# Nanobody replacements against an Hpt domain-containing protein

The target is an Hpt domain-containing protein from Clostridium scindens.

Target sequence: MSVQEFYESIGVNYTDVLRRLGSEKFIEKYLKKMLDDGNYDILRQAVEKGDFPEAFRASHTLKGICLNLGLSTLSESSSMLTEELRDDPDGKKVRELFAKVEDDYKNITEGIRNILL

Starting nanobody, numbered sequentially rather than by an antibody scheme: EVQLVESGGGLVQPGGSLRLSCAASGFTSSLDYMAWFRQAPGKEREFVAESFYAFGPDYGASVVGRFTMSRDDSKNTVYLQMNSLRAEDTAVYYCAANGRGGFPVNLKYWGQGTLVTVSS

Structure prediction before any mutation:
Amino acid sequence: MSVQEFYESIGVNYTDVLRRLGSEKFIEKYLKKMLDDGNYDILRQAVEKGDFPEAFRASHTLKGICLNLGLSTLSESSSMLTEELRDDPDGKKVRELFAKVEDDYKNITEGIRNILL
Amino acid sequence: EVQLVESGGGLVQPGGSLRLSCAASGFTSSLDYMAWFRQAPGKEREFVAESFYAFGPDYGASVVGRFTMSRDDSKNTVYLQMNSLRAEDTAVYYCAANGRGGFPVNLKYWGQGTLVTVSS
């Protein structure tokens, strides 16, 4: 799967991402580095334990990574979770929003693994 | 106006260490991408290290394992810790940066450079 096909699969115009990020080589490099990023696992464990301050920090960082890489699906779901975690979080709502983040993360990382280099 | 000011260069013997600093000022948005480059006399500019948002730093092959890049966002400063220095590390070291979403084909902001000389 090409980098362009990956972005199209998540509803993102690749020409816009390429214009902003400068080169396909740079984009591919940092998409791969996202596979090694630990913030999703930190977030998952923090939500499981009910450690909402730690969940906020991980969710906020994951959101920023996705914004920088144009990963709109995961940036949107992580943003919604970040806002619930920001002040006086409701544990049931946190778990519901995390389920969407989890689905988007699995889809994004599977797509990144399928990019031909 | 964004300014990057490098400091910490100097003369050091082989096997020695130096810590370079790059202080950033005058920016209106975060500087999500920052990097170190170097240029030895008569050579093309060489990539040394980079840091992009929350990703861990990456290094050029000639310096990996010897140099460590770090950031202190409270001071808007990046550092380059250079250990086990060699004569071939002699160069002018430049700090460079872009803001959020601006990336690295033509880095927008550059410092003036700081000279590192490794000589016995």
């Amino acid at each position: 799967m090409s980098v362009q096909e990956f972005y199209e699969s998540i509803g993102v115009n690749y020409t816009d991402v390429l214009r902003r990020l400068g080169s396909e080589k740079f984009i591919e490099k940092y998409l791969k580095k996202m596979l090694d990023d630990g913030n999703y696992d930190i977030l998952r464990q923090a939500v499981e334990k009910g450690d909402f301050p730690e969940a906020f920090r991980a969710s906020h960082t994951l959101k920023g990574i996705c914004l920088n890489l144009g990963l709109s699906t995961l940036s949107e779901s992580s943003s919604m979770l970040t806002e619930e975690l920001r002040d006086d979080p409701d544990g049931k709502k946190v778990r519901e929003l995390f389920a969407k983040v989890e689905d988007d993360y699995k889809n994004i990382t599977e797509g990144i693994r399928n990019i031909l280099l | 106006e964004v300014q990057l000011v490098e400091s910490g260069g100097g003369l050091v013997q082989p096997g020695g260490s130096l810590r370079l600093s790059c202080a950033a000022s005058g920016f209106t948005s975060s500087l999500d991408y920052m990097a170190w480059f170097r240029q030895a006399p008569g050579k093309e500019r060489e990539f040394v290290a980079e840091s992009f948002y929350a990703f861990g730093p990456d290094y050029g092959a000639s310096v990996v394992g010897r140099f460590t890049m770090s950031r202190d966002d409270s001071k808007n400063t990046v550092y380059l810790q250079m250990n086990s220095l060699r004569a071939e590390d002699t160069a002018v070291y430049y700090c460079a940066a872009n803001g959020r979403g601006g990336f690295p084909v033509n880095l927008k902001y550059w410092g003036q450079g700081t000279l590192v000389t490794v000589s016995s």

All structures and outcomes here are computational predictions about the interface, not measurements.

## Y53->W, G56->Y, G102->N and V105->E

With Y53->W, G56->Y, G102->N and V105->E in the binder, computed binding goes down from the starting design, which remains the running best. Originally, Y53 in CDR2 rests against target G64 and I65, binder G56 and G102 graze target K33 and R20 respectively, and binder V105 has no steady partner. The mutant cannot be placed reliably, so contacts do not identify the cause.

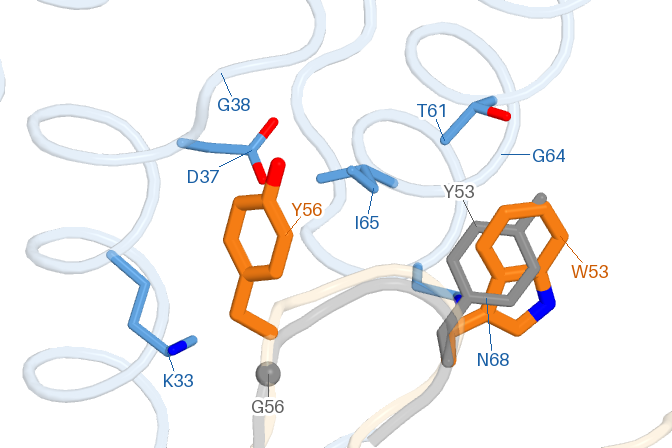
Y53->W and G56->Y near target K33, G64 and I65, with old side chains gray, new ones orange and target residues blue. In every panel, a dashed line is a polar contact in that particular model; a bond that most other predictions lack is treated as absent in the text.

## D32->L, E50->R, D58->I and G102->F

The mutant carrying D32->L, E50->R, D58->I and G102->F scores far below the running best. Beforehand, the CDR2 acids E50 and D58 both form salt bridges with target K29, and D58 also pairs with target K33. No dependable pose emerges afterward. Removing both acids and putting arginine near lysine is a plausible cause, though the other replacements may contribute.

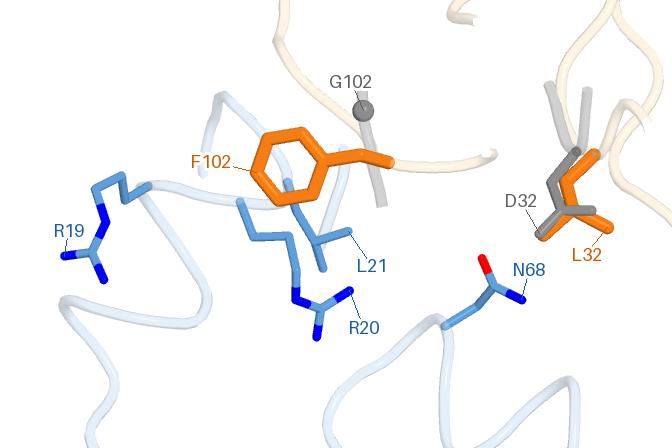
G102->F and D32->L, laid onto the earlier pose, near target R20, L21 and N68.

## D32->F and F103->K

D32->F with F103->K leaves computed binding about the same, and neither is kept. In CDR1, F32 lies against target N68, which the aspartate only brushes. In CDR3, K103 trades the phenylalanine's packing against target L21 and F26 for glancing contacts. A gain in one loop may offset a loss in the other.

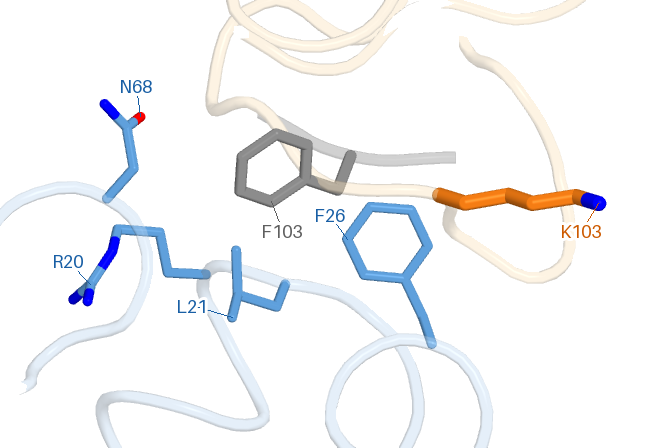
F103->K beside target R20, L21, F26 and N68.

## E50->F, D58->W, G101->E and V105->Q

The calculation strongly disfavors E50->F, D58->W, G101->E and V105->Q together. The mutant has no trustworthy placement. Aromatic rings cannot reproduce the salt bridges from binder E50 and D58 to the target's lysines, which suggests that bulk is a poor substitute for charge here.

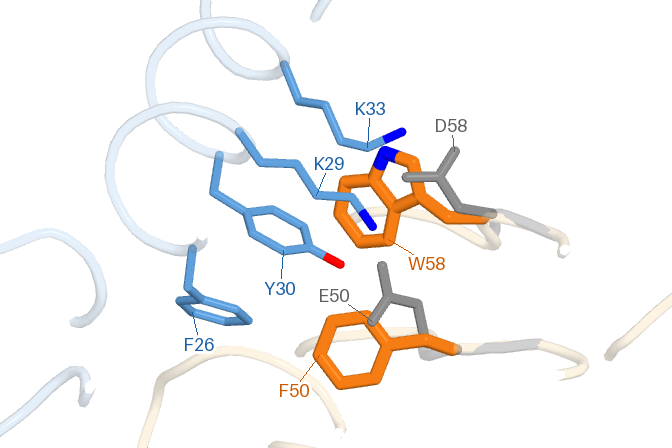
D58->W and E50->F, laid onto the earlier pose, near target K29, Y30 and K33.

## Y53->T and F103->V

After Y53->T and F103->V, the modelled interaction gets weaker. Binder Y53 covers target G64 and I65, while binder F103 covers target L21 and F26. Short, branched side chains may fail to reach these patches, but the new pose is too uncertain to tell.

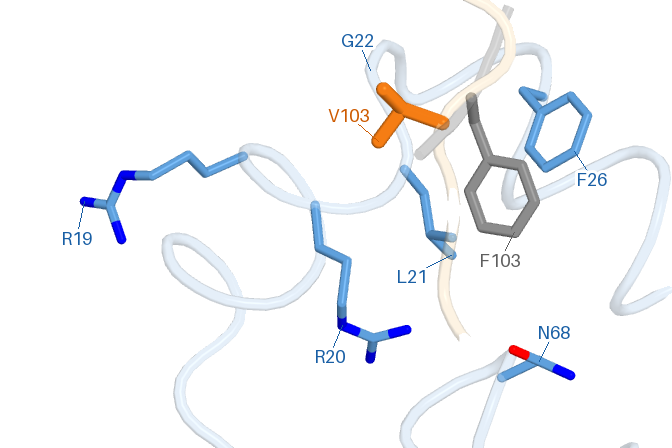
F103->V near target R20, L21 and F26.

## A54->G and G56->A

With A54->G and G56->A, the modelled interface improves, and this mutant becomes the running best. Binder position 54 exchanges packing against target I65 for a backbone hydrogen bond to target N39, while position 56 still only grazes target K33. Binder Y53 shifts from target I65 to T61, and binder D32 settles against target N68. Glycine's flexibility may let CDR2 reseat, although neither replacement is tested alone.

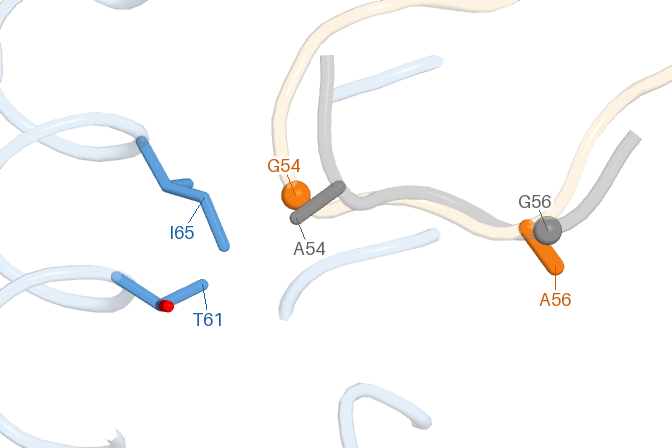
A54->G and G56->A with target T61 and I65.

## Y53->W and P104->G

Y53->W plus P104->G scores about level with the running best and is not carried forward. The larger ring adds target H60 to the tyrosine's partners, T61 and G64, while binder position 104 has no steady contact either way. Losses elsewhere may cancel the gain: binder E50 gives up its hydrogen bond to target Y30, and binder D58 its packing against target K29.

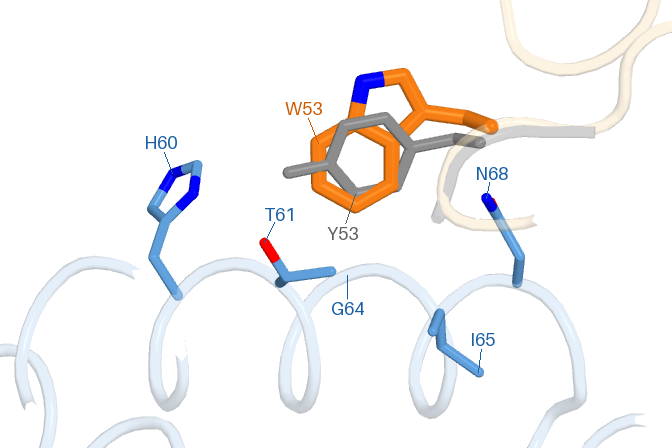
Y53->W beside target H60, T61 and G64.

## V105->W

Computed binding goes down with V105->W alone. Unlike the valine, this CDR3 tryptophan reaches target L21, G22 and S23. However, binder D32 loses a hydrogen bond to target N68, and binder D58 loses packing against target K29. The added surface apparently does not repay these disturbances.

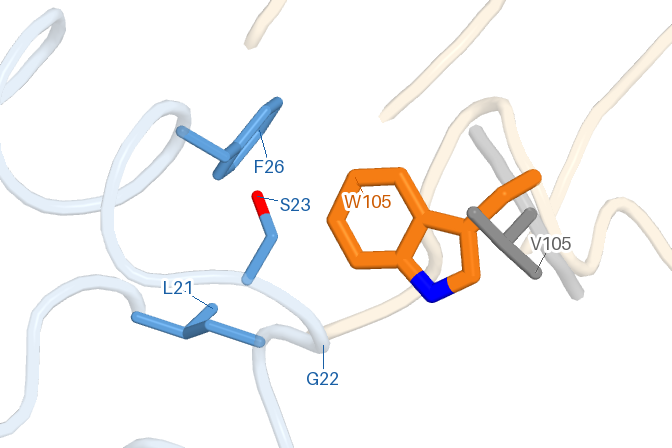
V105->W near target L21, G22, S23 and F26.

## Y33->F, F55->S, G102->R and F103->K

The modelled interface deteriorates sharply under Y33->F, F55->S, G102->R and F103->K. In the running best, F55 nestles among target Y30, K33, M34, I65 and L69, and the binder's G102 backbone hydrogen-bonds to that of target R20. Serine would leave the largely hydrophobic pocket unfilled, and the new positive charges could repel R20. Without a reliable pose, both explanations remain tentative.

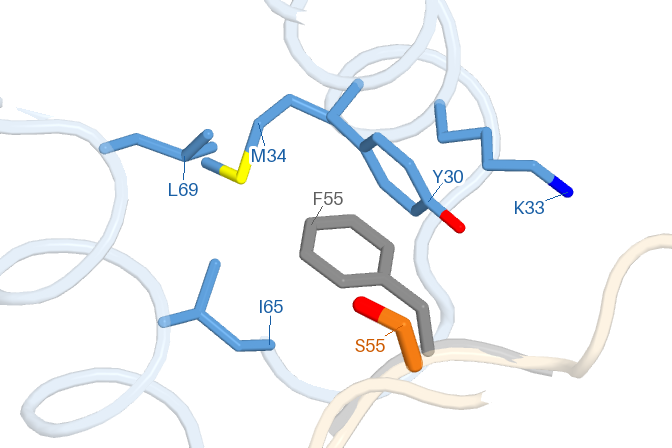
F55->S, laid onto the earlier pose, among target Y30, K33, M34, I65 and L69.

## Y53->F and G54->L

Y53->F with G54->L is heavily disfavored by the calculation. Binder L54 leans on target T61 and lacks the glycine's hydrogen bond to target N39. The neighboring ring moves from T61 toward target I65 and N68, while binder D32 and F52 lose their hold on N68. The leucine seems to push the loop out of position.

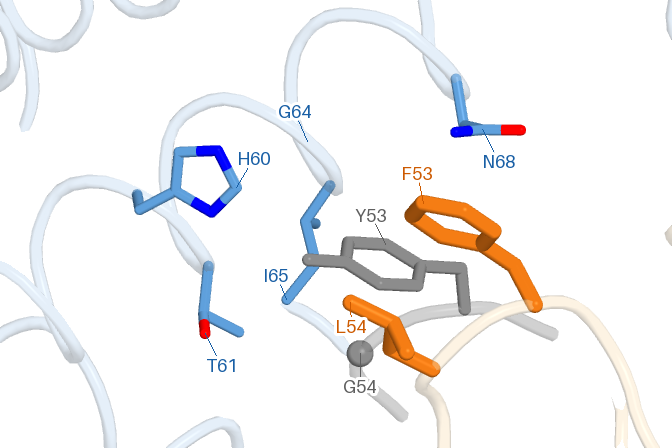
Y53->F and G54->L near target T61, G64, I65 and N68.

## D32->T, Y53->F, G54->P and F103->I

Combining D32->T, Y53->F, G54->P and F103->I makes the modelled interaction weaker. Binder T32 loses the hydrogen bond to target N68, and binder P54 meets target T61 and I65 instead of bonding to N39. Target N68 gains a backbone hydrogen bond from binder F53 and packing from I103, which loses the phenylalanine's contact with target F26. These exchanges appear not to compensate.

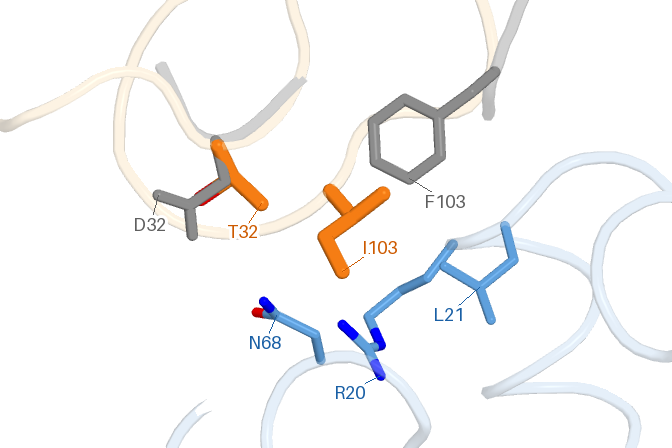
F103->I and D32->T, with the old binder laid onto the new pose, near target R20, L21 and N68.

## F52->I and Y53->F

Computed binding falls steeply with F52->I and Y53->F. Binder F52 spans target F26, Y30 and N68, and isoleucine probably cannot match its flat ring against these aromatic neighbors. The mutant's placement is unresolved, and loss of the tyrosine hydroxyl may also matter.

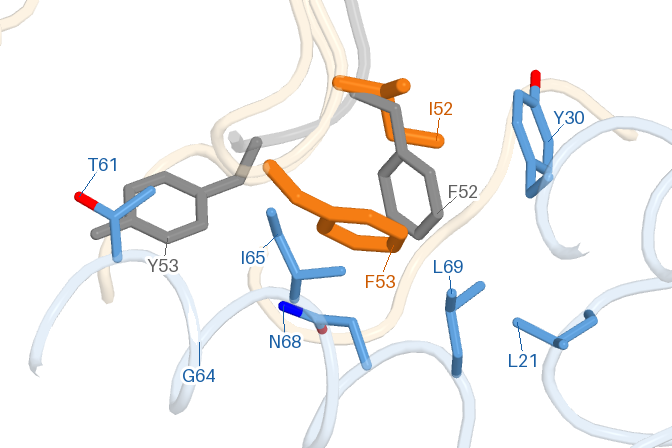
Y53->F and F52->I near target Y30, G64, I65 and N68.

## G54->L

On its own, G54->L scores far below the running best. The glycine's backbone bonds to target N39, whereas the leucine mutant finds no convincing pose. This replacement could thus account for the earlier drop alongside Y53->F. The loop likely needs either glycine's small size or its backbone freedom.

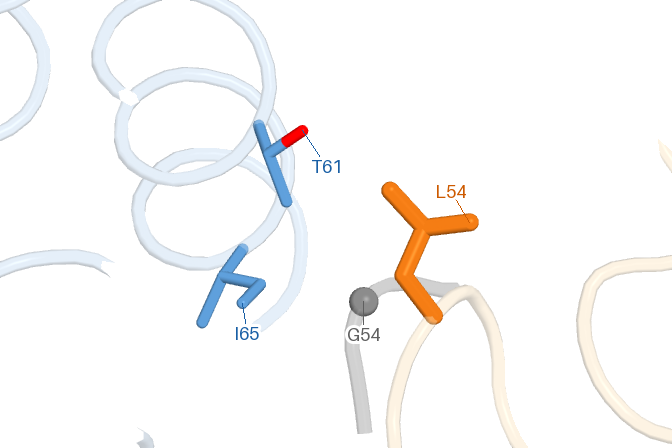
G54->L beside target T61 and I65.

## Y53->W, F103->I, P104->G and V105->W

With Y53->W, F103->I, P104->G and V105->W, the modelled interaction gets much stronger, and all four enter the running best. Binder W53 adds target H60. Binder I103 keeps target L21 and F26, adds N68 and forms a backbone hydrogen bond with R20. Binder W105 lies along target K25, F26 and K29, though binder D58 loses its packing against K29.

Introduced alone, W105 faces target L21 through S23 and lowers computed binding. Here, a smaller residue at 103 and a flexible one at 104 may let it reach the helix instead. The gain belongs to the combination.

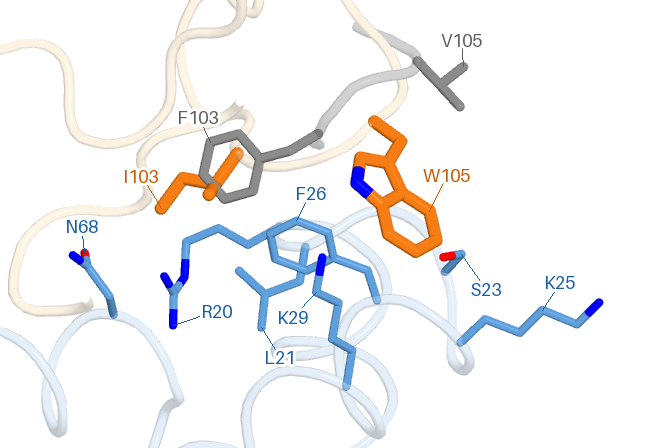
F103->I and V105->W near target R20, L21, K25, F26 and K29.

## F52->L and G54->A

F52->L and G54->A send computed binding far down. Binder L52 retains target F26 and Y30 but loses N68 and L69, and binder A54 presses against target I65. Binder W53 swings from target H60 and T61 toward L21, N68 and L69, perhaps filling space the phenylalanine vacates. Either replacement could drive this rearrangement.

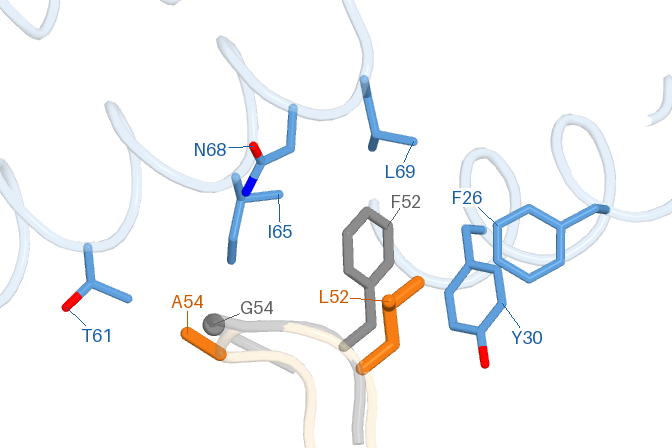
F52->L and G54->A near target F26, Y30, I65, N68 and L69.

## Y33->W, G54->H, D58->Q and G104->W

Together, Y33->W, G54->H, D58->Q and G104->W are strongly disfavored by the calculation. Two binder glycines that skim the target become bulky, the ring facing target F26 grows, and the charge that pairs with target K29 and K33 disappears. Crowding and lost salt bridges are both plausible, but no reliable pose distinguishes them.

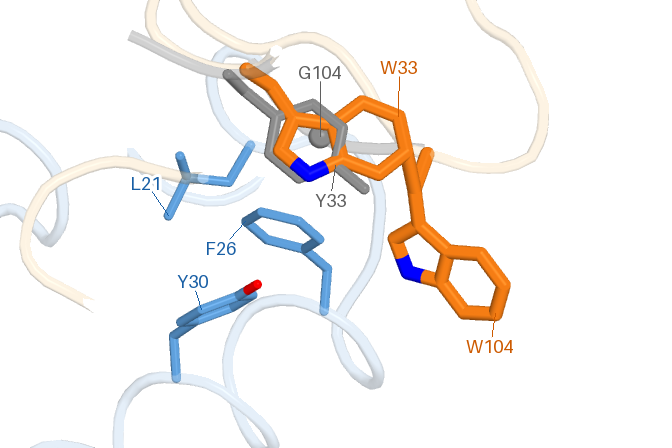
G104->W and Y33->W, laid onto the earlier pose, near target L21, F26 and Y30.

## D32->A

D32->A scores above the running best and is carried forward. The aspartate sits against target N68, while alanine only brushes it, so contacts do not explain the gain. One possibility is that alanine avoids the cost of partly burying a charge.

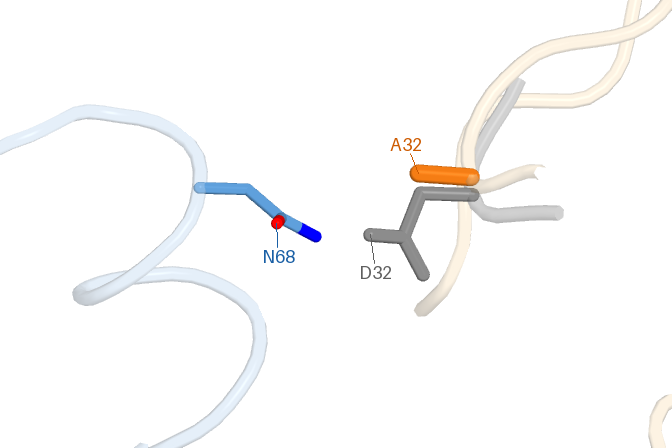
D32->A beside target N68.

## Y33->L, F52->M, F55->L and I103->V

The modelled interface deteriorates greatly with Y33->L, F52->M, F55->L and I103->V. Binder L33 and V103 make only faint contact, M52 loses target N68, and L55 trades target L69 for D37. Binder W105 also leaves target K25 and K29. New hydrogen bonds to target Y30 and K33 seem unable to make up for so much lost packing.

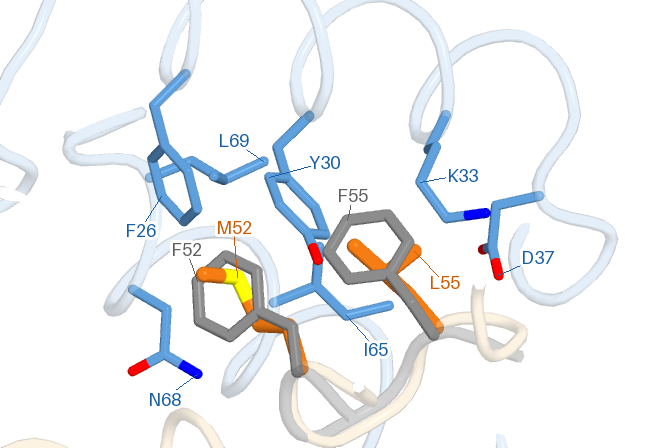
F55->L and F52->M among target F26, Y30, K33, I65 and L69.

## A32->K, F55->I, G102->W and W105->D

Under A32->K, F55->I, G102->W and W105->D, the modelled interaction becomes much weaker. Binder K32 gains packing against target N68, and binder W102 against target R19 and R20. However, binder I55 misses target L69, and binder I103 loses target F26. Binder D105 hydrogen-bonds to target S23 but abandons K25 and K29. The central losses probably outweigh the additions.

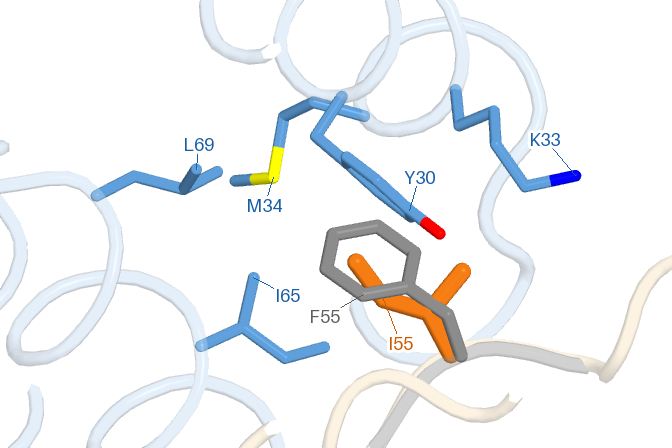
F55->I among target Y30, K33, M34, I65 and L69.

## The final design and what the target wants

The overall best carries D32->A, Y53->W, A54->G, G56->A, F103->I, P104->G and V105->W. It scores far above the start, and its interface is predicted with confidence.

Final sequence: EVQLVESGGGLVQPGGSLRLSCAASGFTSSLAYMAWFRQAPGKEREFVAESFWGFAPDYGASVVGRFTMSRDDSKNTVYLQMNSLRAEDTAVYYCAANGRGGIGWNLKYWGQGTLVTVSS

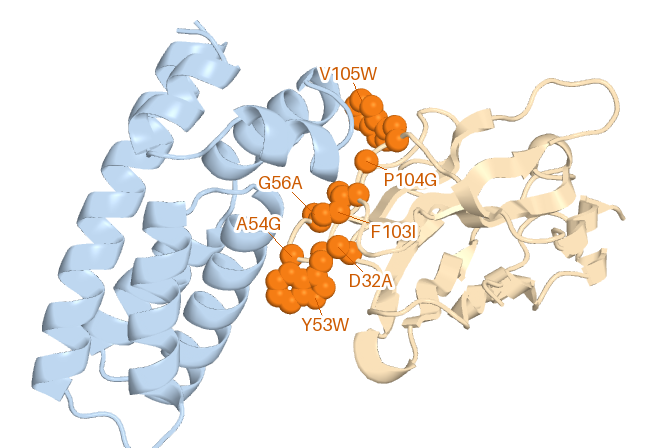
The final complex, with the target pale blue, the binder pale orange and side chains that differ from the start as orange spheres.

The predictions favor an aromatic CDR2 core flanked by acids. Binder F52 covers target F26, Y30, N68 and L69, while binder F55 fits among target Y30, K33, I65 and L69. Binder E50 pairs with target K29, and binder D58 with both K29 and K33. Tyrosine or tryptophan suits binder position 53, over target T61 and G64, with glycine beside it at 54.

Around target F26, the favored design keeps Y33 in CDR1 and combines hydrophobic I103, flexible G104 and broad W105 in CDR3. At binder position 32, alanine is favored over aspartate.

The calculations argue against leucine at binder position 54 and against adding W105 by itself. Every mutant that replaces binder E50, F52, F55 or D58 also has far lower computed binding, so these are best retained, although none is changed in isolation.